# Fitting a nanobody to the helical face of a DUF465 protein

A surface that mixes leucines with glutamates and lysines poses a double problem: a partner must cover the hydrocarbon while leaving the charged groups either hydrated or paired. The target here, a bacterial DUF465 domain-containing protein, presents such a surface along its helices.

Target sequence: MLGETHDILHEFPDLEGTIRKLRQEDTEFAGLMEKHDSLDDEIRNLEELNQPIDDLKMEELKKTRALLKDQIYQYLRDNK

Starting nanobody: EVQLVESGGGLVQPGGSLRLSCAASGFTSIILSIAWFRQAPGKEREFVAESSLTGRITYGASVVGRFTMSRDDSKNTVYLQMNSLRAEDTAVYYCAADLATVGGSRYAYWGQGTLVTVSS

Backbone model:
């Protein structure tokens, strides 16, 4: 289901195998990925539905997504 | 600090109904979703229902069609209306919240639980 997941695979295509393996074998990494992916899905749903949300709240969601992505990258670097 | 307090549990006969409440307070981050889970003795915790930030509601297969989740934003409270109750619905029901925070996994914040017993 790669077409449904996001920036991490596009930015680090060489890590696809590592990401898939860790997602299946490492519950902590799988949890972190699920956290990021669920937040990303909510951000996209807010944008697609054009539902009004305060700009500062949307900015907070996007910053949190970026920080979660950074945590995932750090995890991948530590486990490559 | 987030607090989640469930209420409304009790003893009910098969075929009966019960309404659970979960009051949320003390949050400093955006709540991405609030969910109901349940755990029967000796069994793993089971997903029951989830209400997302956009208002989308998802149900577990074992309860779809019988349970209805709703939300009252003015009271920071979510509800679980449980109809057509069966013995296998007997469990401690938990409210849990997923916040827009870094680190960890989803649903890091949990209430104390409220017991629902379905028995004749």
């Amino acid at each position: 289901m790669l077409g449904e997941t996001h920036d991490i695979l596009h930015e680090f295509p060489d890590l696809e195998g590592t990401i898939r393996k860790l997602r299946q074998e490492d519950t902590e990494f799988a949890g972190l990925m699920e956290k990021h992916d669920s937040l990303d899905d909510e951000i996209r749903n807010l944008e697609e539905l054009n539902q009004p949300i305060d700009d500062l709240k949307m900015e907070e969601l996007k910053k949190t997504r970026a920080l979660l992505k950074d945590q995932i990258y750090q995890y991948l670097r530590d486990n490559k | 600090e987030v607090q989640l307090v469930e209420s409304g549990g009790g003893l009910v006969q098969p075929g009966g109904s019960l309404r659970l409440s979960c009051a949320a307070s003390g949050f400093t981050s955006i709540i991405l979703s609030i969910a109901w889970f349940r755990q029967a003795p000796g069994k793993e915790r089971e997903f029951v229902a989830e209400s997302s930030l956009t208002g989308r509601i998802t149900y577990g297969a074992s309860v779809v069609g019988r349970f209805t989740m709703s939300r009252d934003d003015s009271k920071n409270t979510v509800y679980l209306q449980m109809n057509s109750l069966r013995a296998e619905d007997t469990a401690v029901y938990y409210c849990a919240a997923d916040l827009a925070t870094v680190g960890g996994s989803r649903y890091a914040y949990w209430g104390q639980g409220t017991l629902v017993t379905v028995s004749s």

All structures and binding outcomes here are predicted by computation, not measured at the bench. Numbering is sequential along each chain and follows no antibody scheme. Every replacement is made in the binder, whose recognition loops are CDR1 to CDR3, and each round is compared with the reference, the best design so far.

## Round 1

It would seem that Ile30 to Asp with Ser52 to Tyr leaves predicted affinity lower. Ile30 lies against target Lys57, Glu60 and Leu61, whereas Asp30 only grazes target Leu67 in a shifted pose. Tyr52 finds no lasting partner. Lost hydrophobic cover is a plausible cause, though either replacement could be responsible.

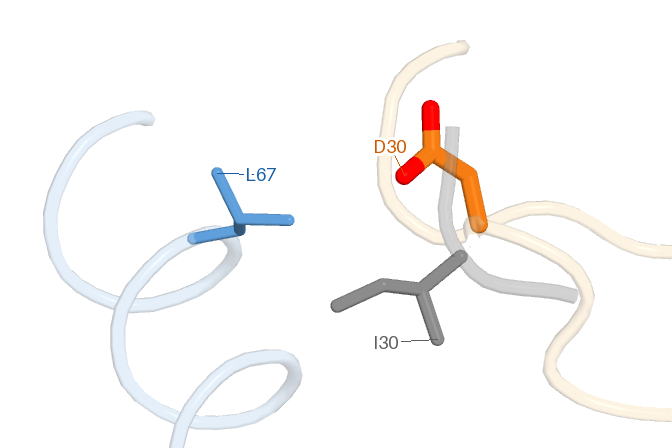
Ile30 to Asp near target Leu67, with the old binder laid onto the new pose (old side chain gray, new orange, target blue). In every panel, a dashed line is a polar contact in that particular model; the discussion ignores those that don't recur across predictions.

## Round 2

Under Ser33 to Ala and Gly103 to Ser, the interface is expected to become neither stronger nor weaker. Binder position 33 makes no steady contact in either form. Position 103 loses its backbone hydrogen bond to target Gln71, but binder Val102 forms one instead, which may compensate. Neither replacement is kept.

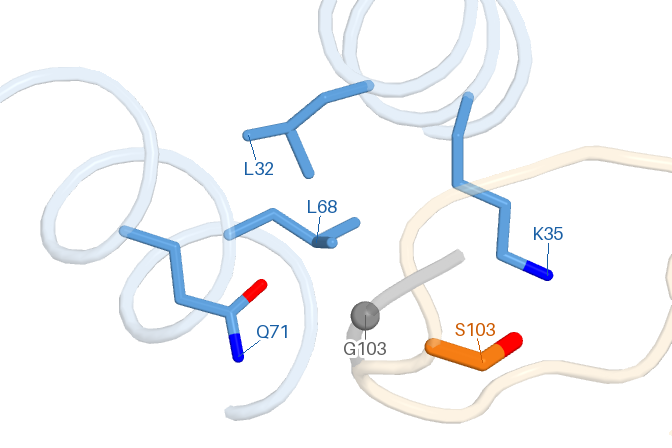
Gly103 to Ser, with target Leu32, Lys35, Leu68 and Gln71.

## Round 3

Changing Leu53 to His and Arg56 to Asn seems to hurt predicted binding greatly. In the reference, the Leu53 backbone hydrogen-bonds to target Glu42, and Arg56 brushes target Asn45. The variant cannot be placed reliably, so disruption of these CDR2 contacts is only an inference.

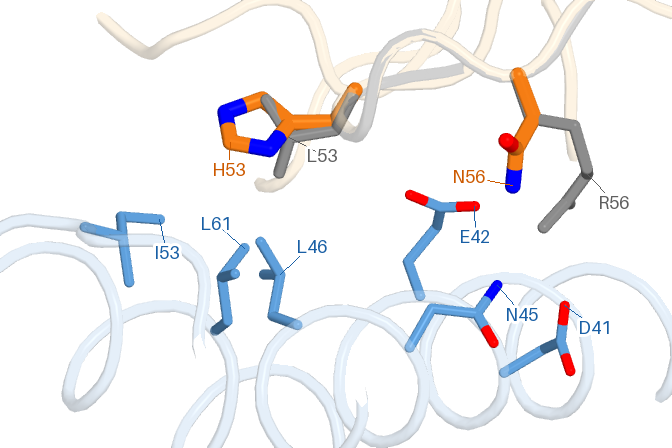
Leu53 to His and Arg56 to Asn, laid onto the reference pose beside target Glu42, Asn45 and Leu46.

## Round 4

Modelled binding under Gly104 to His is preserved. Glycine lightly touches target Gly31, Leu32 and Lys35, and histidine skims only Lys35. Binder Val102 gains packing on target Leu68, and binder Arg106 a salt bridge to target Glu34, without evident net benefit. The reference stands.

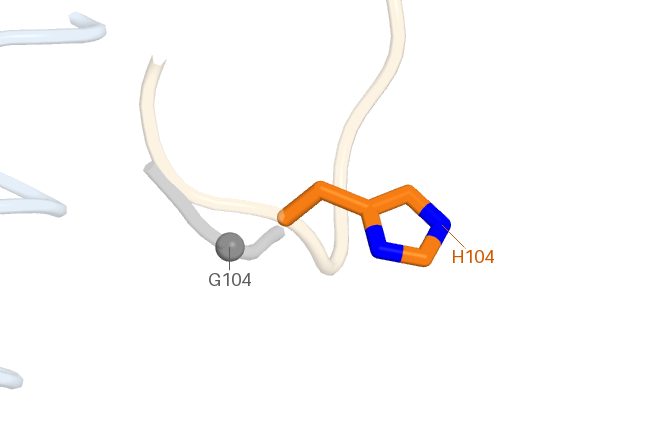
Gly104 to His, with no target residue close enough to draw.

## Round 5

Prediction places Thr101 to Pro below the reference. Thr101 has only glancing contact with target Lys35, Thr64 and Leu68, and the variant's pose is uncertain. Proline removes a backbone NH and restricts the chain, so it may distort CDR3.

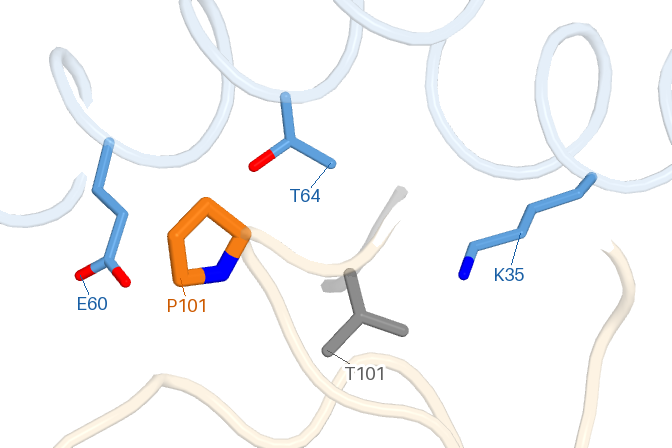
Thr101 to Pro, with target Lys35, Glu60 and Thr64.

## Round 6

It would seem that Arg56 to Lys with Arg106 to Ser leaves computed affinity far lower. Arg56 is peripheral, but Arg106 stretches along target Glu34, Lys35 and Ser38, hydrogen-bonding to the last. Serine probably lacks that reach, although no dependable pose emerges and the two replacements are not separated.

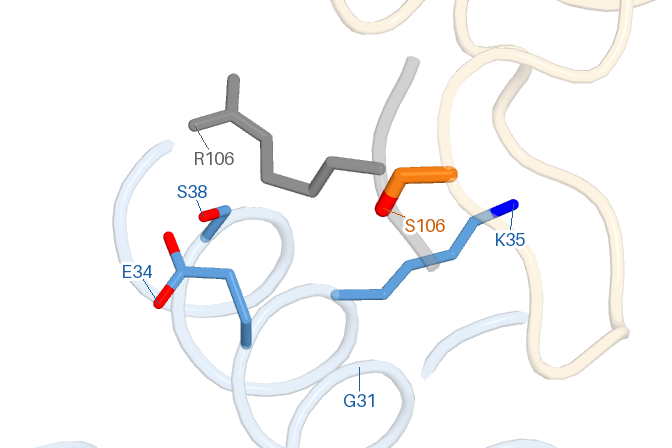
Arg106 to Ser, with target Gly31, Glu34, Lys35 and Ser38.

## Round 7

Under Ile30 to Tyr and Gly103 to Ala, the interface is expected to become much weaker. With no trustworthy pose, explanations are tentative. Tyrosine may be too bulky for the place isoleucine occupies beside target Leu61, or alanine may disturb the backbone bond to target Gln71.

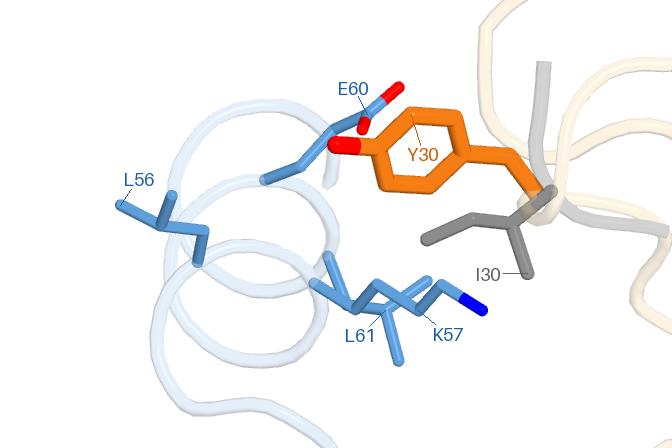
Ile30 to Tyr, laid onto the reference pose beside target Lys57, Glu60 and Leu61.

## Round 8

The Ala100 to Asn replacement seems to help predicted binding. Alanine scarcely reaches the target. Asparagine rests on target Leu61 and Thr64 and hydrogen-bonds to Thr64 and the Glu60 backbone, so its neutral amide appears to supply both reach and polar pairing. Binder Leu53 and Thr54 also gain contacts with target Glu42. This design becomes the reference.

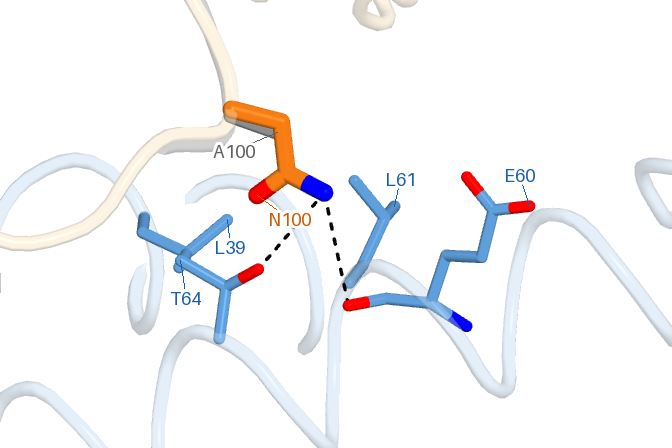
Ala100 to Asn, with target Leu39, Glu60, Leu61 and Thr64.

## Round 9

Modelled binding under Gly103 to Ser and Gly104 to His is improved, and both are carried forward. Position 103 gives up its backbone bond to target Gln71, but His104 now hydrogen-bonds to target Glu28 and lies against target Leu32 and Tyr75. Binder Val102 settles onto target Leu68 and Gln71.

These replacements bring no gain in rounds 2 and 4, which suggests that histidine needs a loop shaped by Ser103, Asn100 or both.

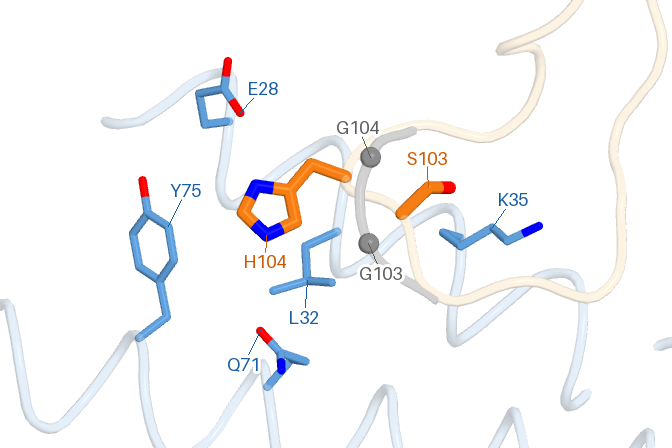
Gly103 to Ser and Gly104 to His, with target Glu28, Leu32, Gln71 and Tyr75.

## Round 10

Prediction places the combination of Leu99 to Glu, Thr101 to Gln and Ser103 to Asp far below the reference. Position 99 keeps its backbone bond to target Lys35 and Gln101 adds another, while Asp103 loses touch. Despite gains elsewhere, packing is lost at target Glu42, Glu60 and Gln71. The contacts do not explain so large a fall, though partly burying unpaired carboxylates might.

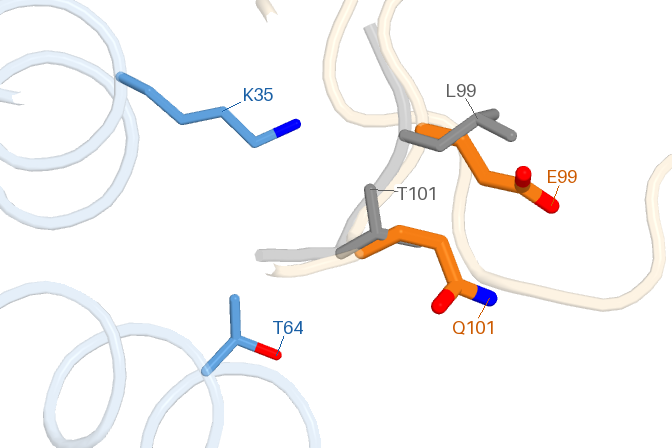
Leu99 to Glu and Thr101 to Gln, with target Lys35 and Thr64.

## Round 11

It would seem that Thr54 to His with Arg106 to Thr leaves predicted affinity lower. His54 retains threonine's contacts, whereas Thr106 trades arginine's hold on target Glu34 and Ser38 for contact with Lys35. As in round 6, shortening residue 106 is a likely but unproven cause.

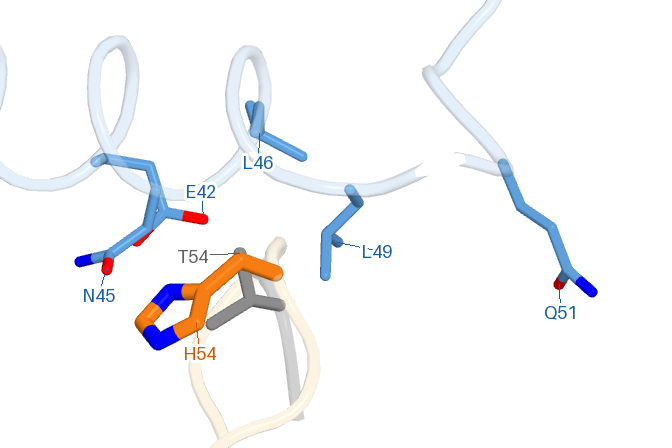
Thr54 to His, with target Glu42, Asn45 and Leu46.

## Round 12

Under Leu53 to Asp, Thr54 to Ile and Arg56 to Asn, the interface is expected to become much weaker. Leu53 and Thr54 both grip target Glu42 in the reference, while the variant has no reliable pose. Aspartate may repel that glutamate, and isoleucine offers it no hydroxyl.

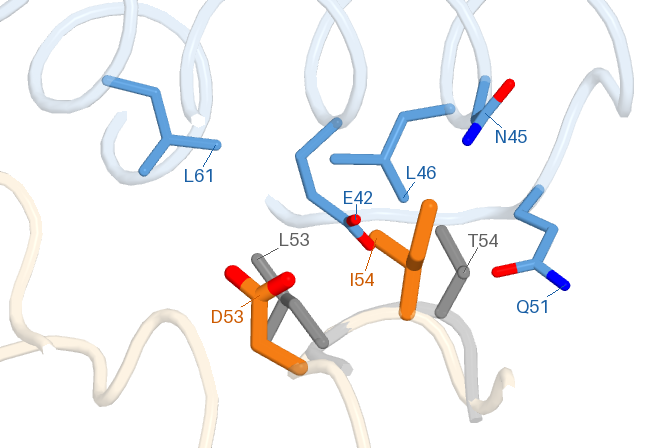
Leu53 to Asp and Thr54 to Ile, laid onto the reference pose beside target Glu42, Asn45 and Leu46.

## Round 13

Changing Leu32 to Met, Ser52 to Gly and Asn100 to Asp seems to hurt computed binding severely. Met32 still covers target Leu39. Asp100 keeps asparagine's packing but cannot donate a hydrogen bond to the target Glu60 backbone, and brings like charge near that residue. Beside Gly52, binder Thr54 loses its hydrogen bonds to target Glu42. Repulsion and a loosened CDR2 may both contribute.

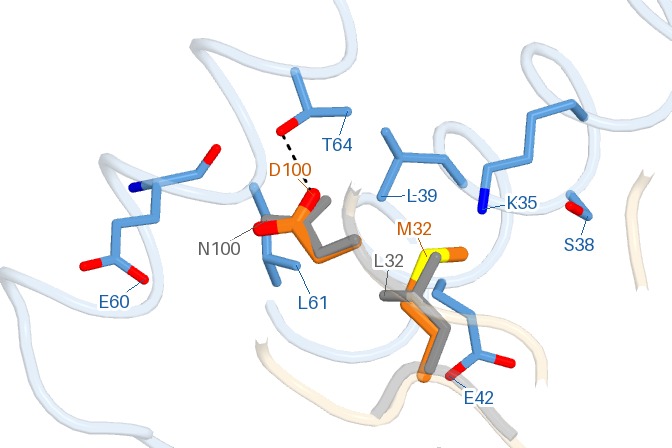
Asn100 to Asp and Leu32 to Met, with target Leu39, Glu60, Leu61 and Thr64.

## Round 14

Modelled binding under Thr54 to Ser, Ser105 to Gln and Ala108 to Asp is improved, and all three enter the reference. Ser54 keeps the hydrogen bonds to target Glu42, binder Ser52 adds one, and binder Leu53 reaches target Leu46 and Ile53, although binder His104 leaves target Tyr75. Gln105 and Asp108 make little or no contact. The smaller serine may let CDR2 sit closer, but its effect is not isolated.

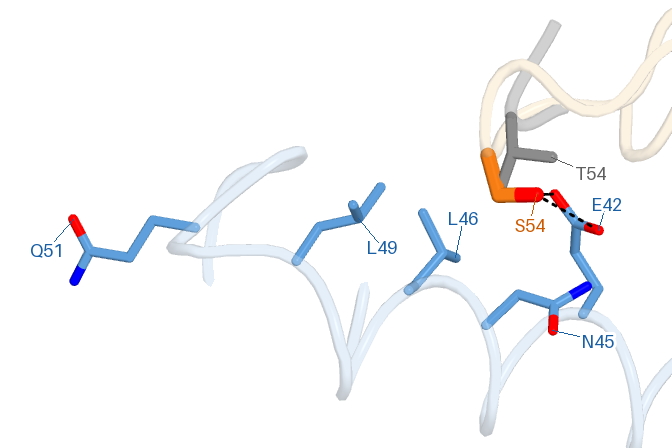
Thr54 to Ser, with target Glu42, Asn45 and Leu46.

## Round 15

Prediction places Ser54 to Met with Asp98 to Glu below the reference. Met54 touches target Leu46 and Gln51, but binder positions 52 to 54 lose their hydrogen bonds to target Glu42, probably the main cost. Glu98 bonds to target Ser38, leaving the salt bridge with target Lys35 to binder Asp108.

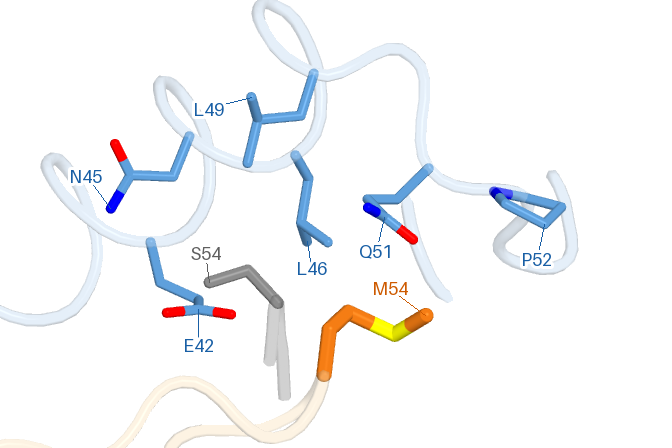
Ser54 to Met, with target Glu42, Leu46 and Gln51.

## Round 16

It would seem that Asp98 to Asn leaves predicted affinity about where it was. The salt bridge to target Lys35 gives way to hydrogen bonds with target Lys35 and Ser38, while binder His104 rearranges its contacts. A charge at position 98 thus appears dispensable. The reference retains aspartate.

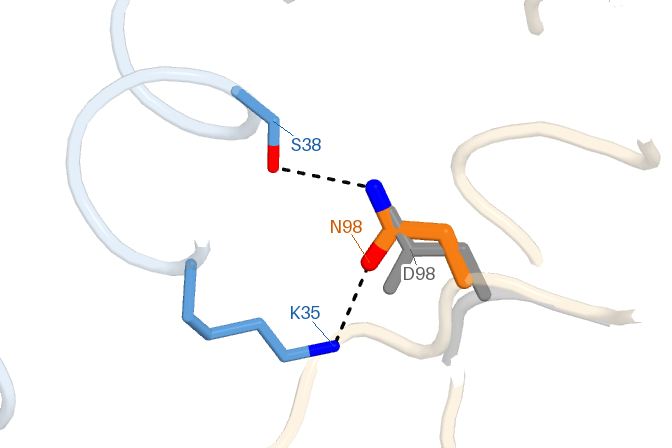
Asp98 to Asn, with target Lys35 and Ser38.

## What this target asks of a binder

The best design comes from round 14 and is predicted to bind far better than the start. It carries Ser54, Asn100, Ser103, His104, Gln105 and Asp108.

Final sequence: EVQLVESGGGLVQPGGSLRLSCAASGFTSIILSIAWFRQAPGKEREFVAESSLSGRITYGASVVGRFTMSRDDSKNTVYLQMNSLRAEDTAVYYCAADLNTVSHQRYDYWGQGTLVTVSS

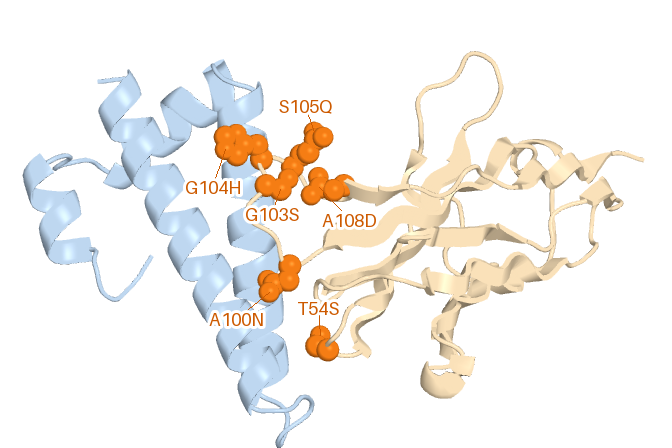
The final complex, with the target pale blue, the binder pale orange and side chains that differ from the start as orange spheres.

The predictions favor a CDR2 that surrounds target Glu42 with hydrogen-bond donors: small hydroxyl side chains at 52 and 54, and between them a leucine that covers target Leu46 and Ile53. In CDR1, they favor aliphatic residues at 30 and 32, against target Leu61 and Leu39.

In CDR3, they favor a neutral amide at 100 for target Glu60 and Thr64, valine at 102 over target Leu67 and Leu68, and a long arginine at 106 reaching target Ser38. Histidine at 104 engages target Glu28 and Leu32 when binder Ser103 and Asn100 accompany it. Either aspartate or asparagine at 98 suits target Lys35.

The predictions disfavor proline at 101, along with designs bearing acids at 30, 53, 99, 100 or 103, bulky residues at 54, or short ones at 106. Apart from the proline, these cautions come from combined replacements, so each residue's share remains uncertain.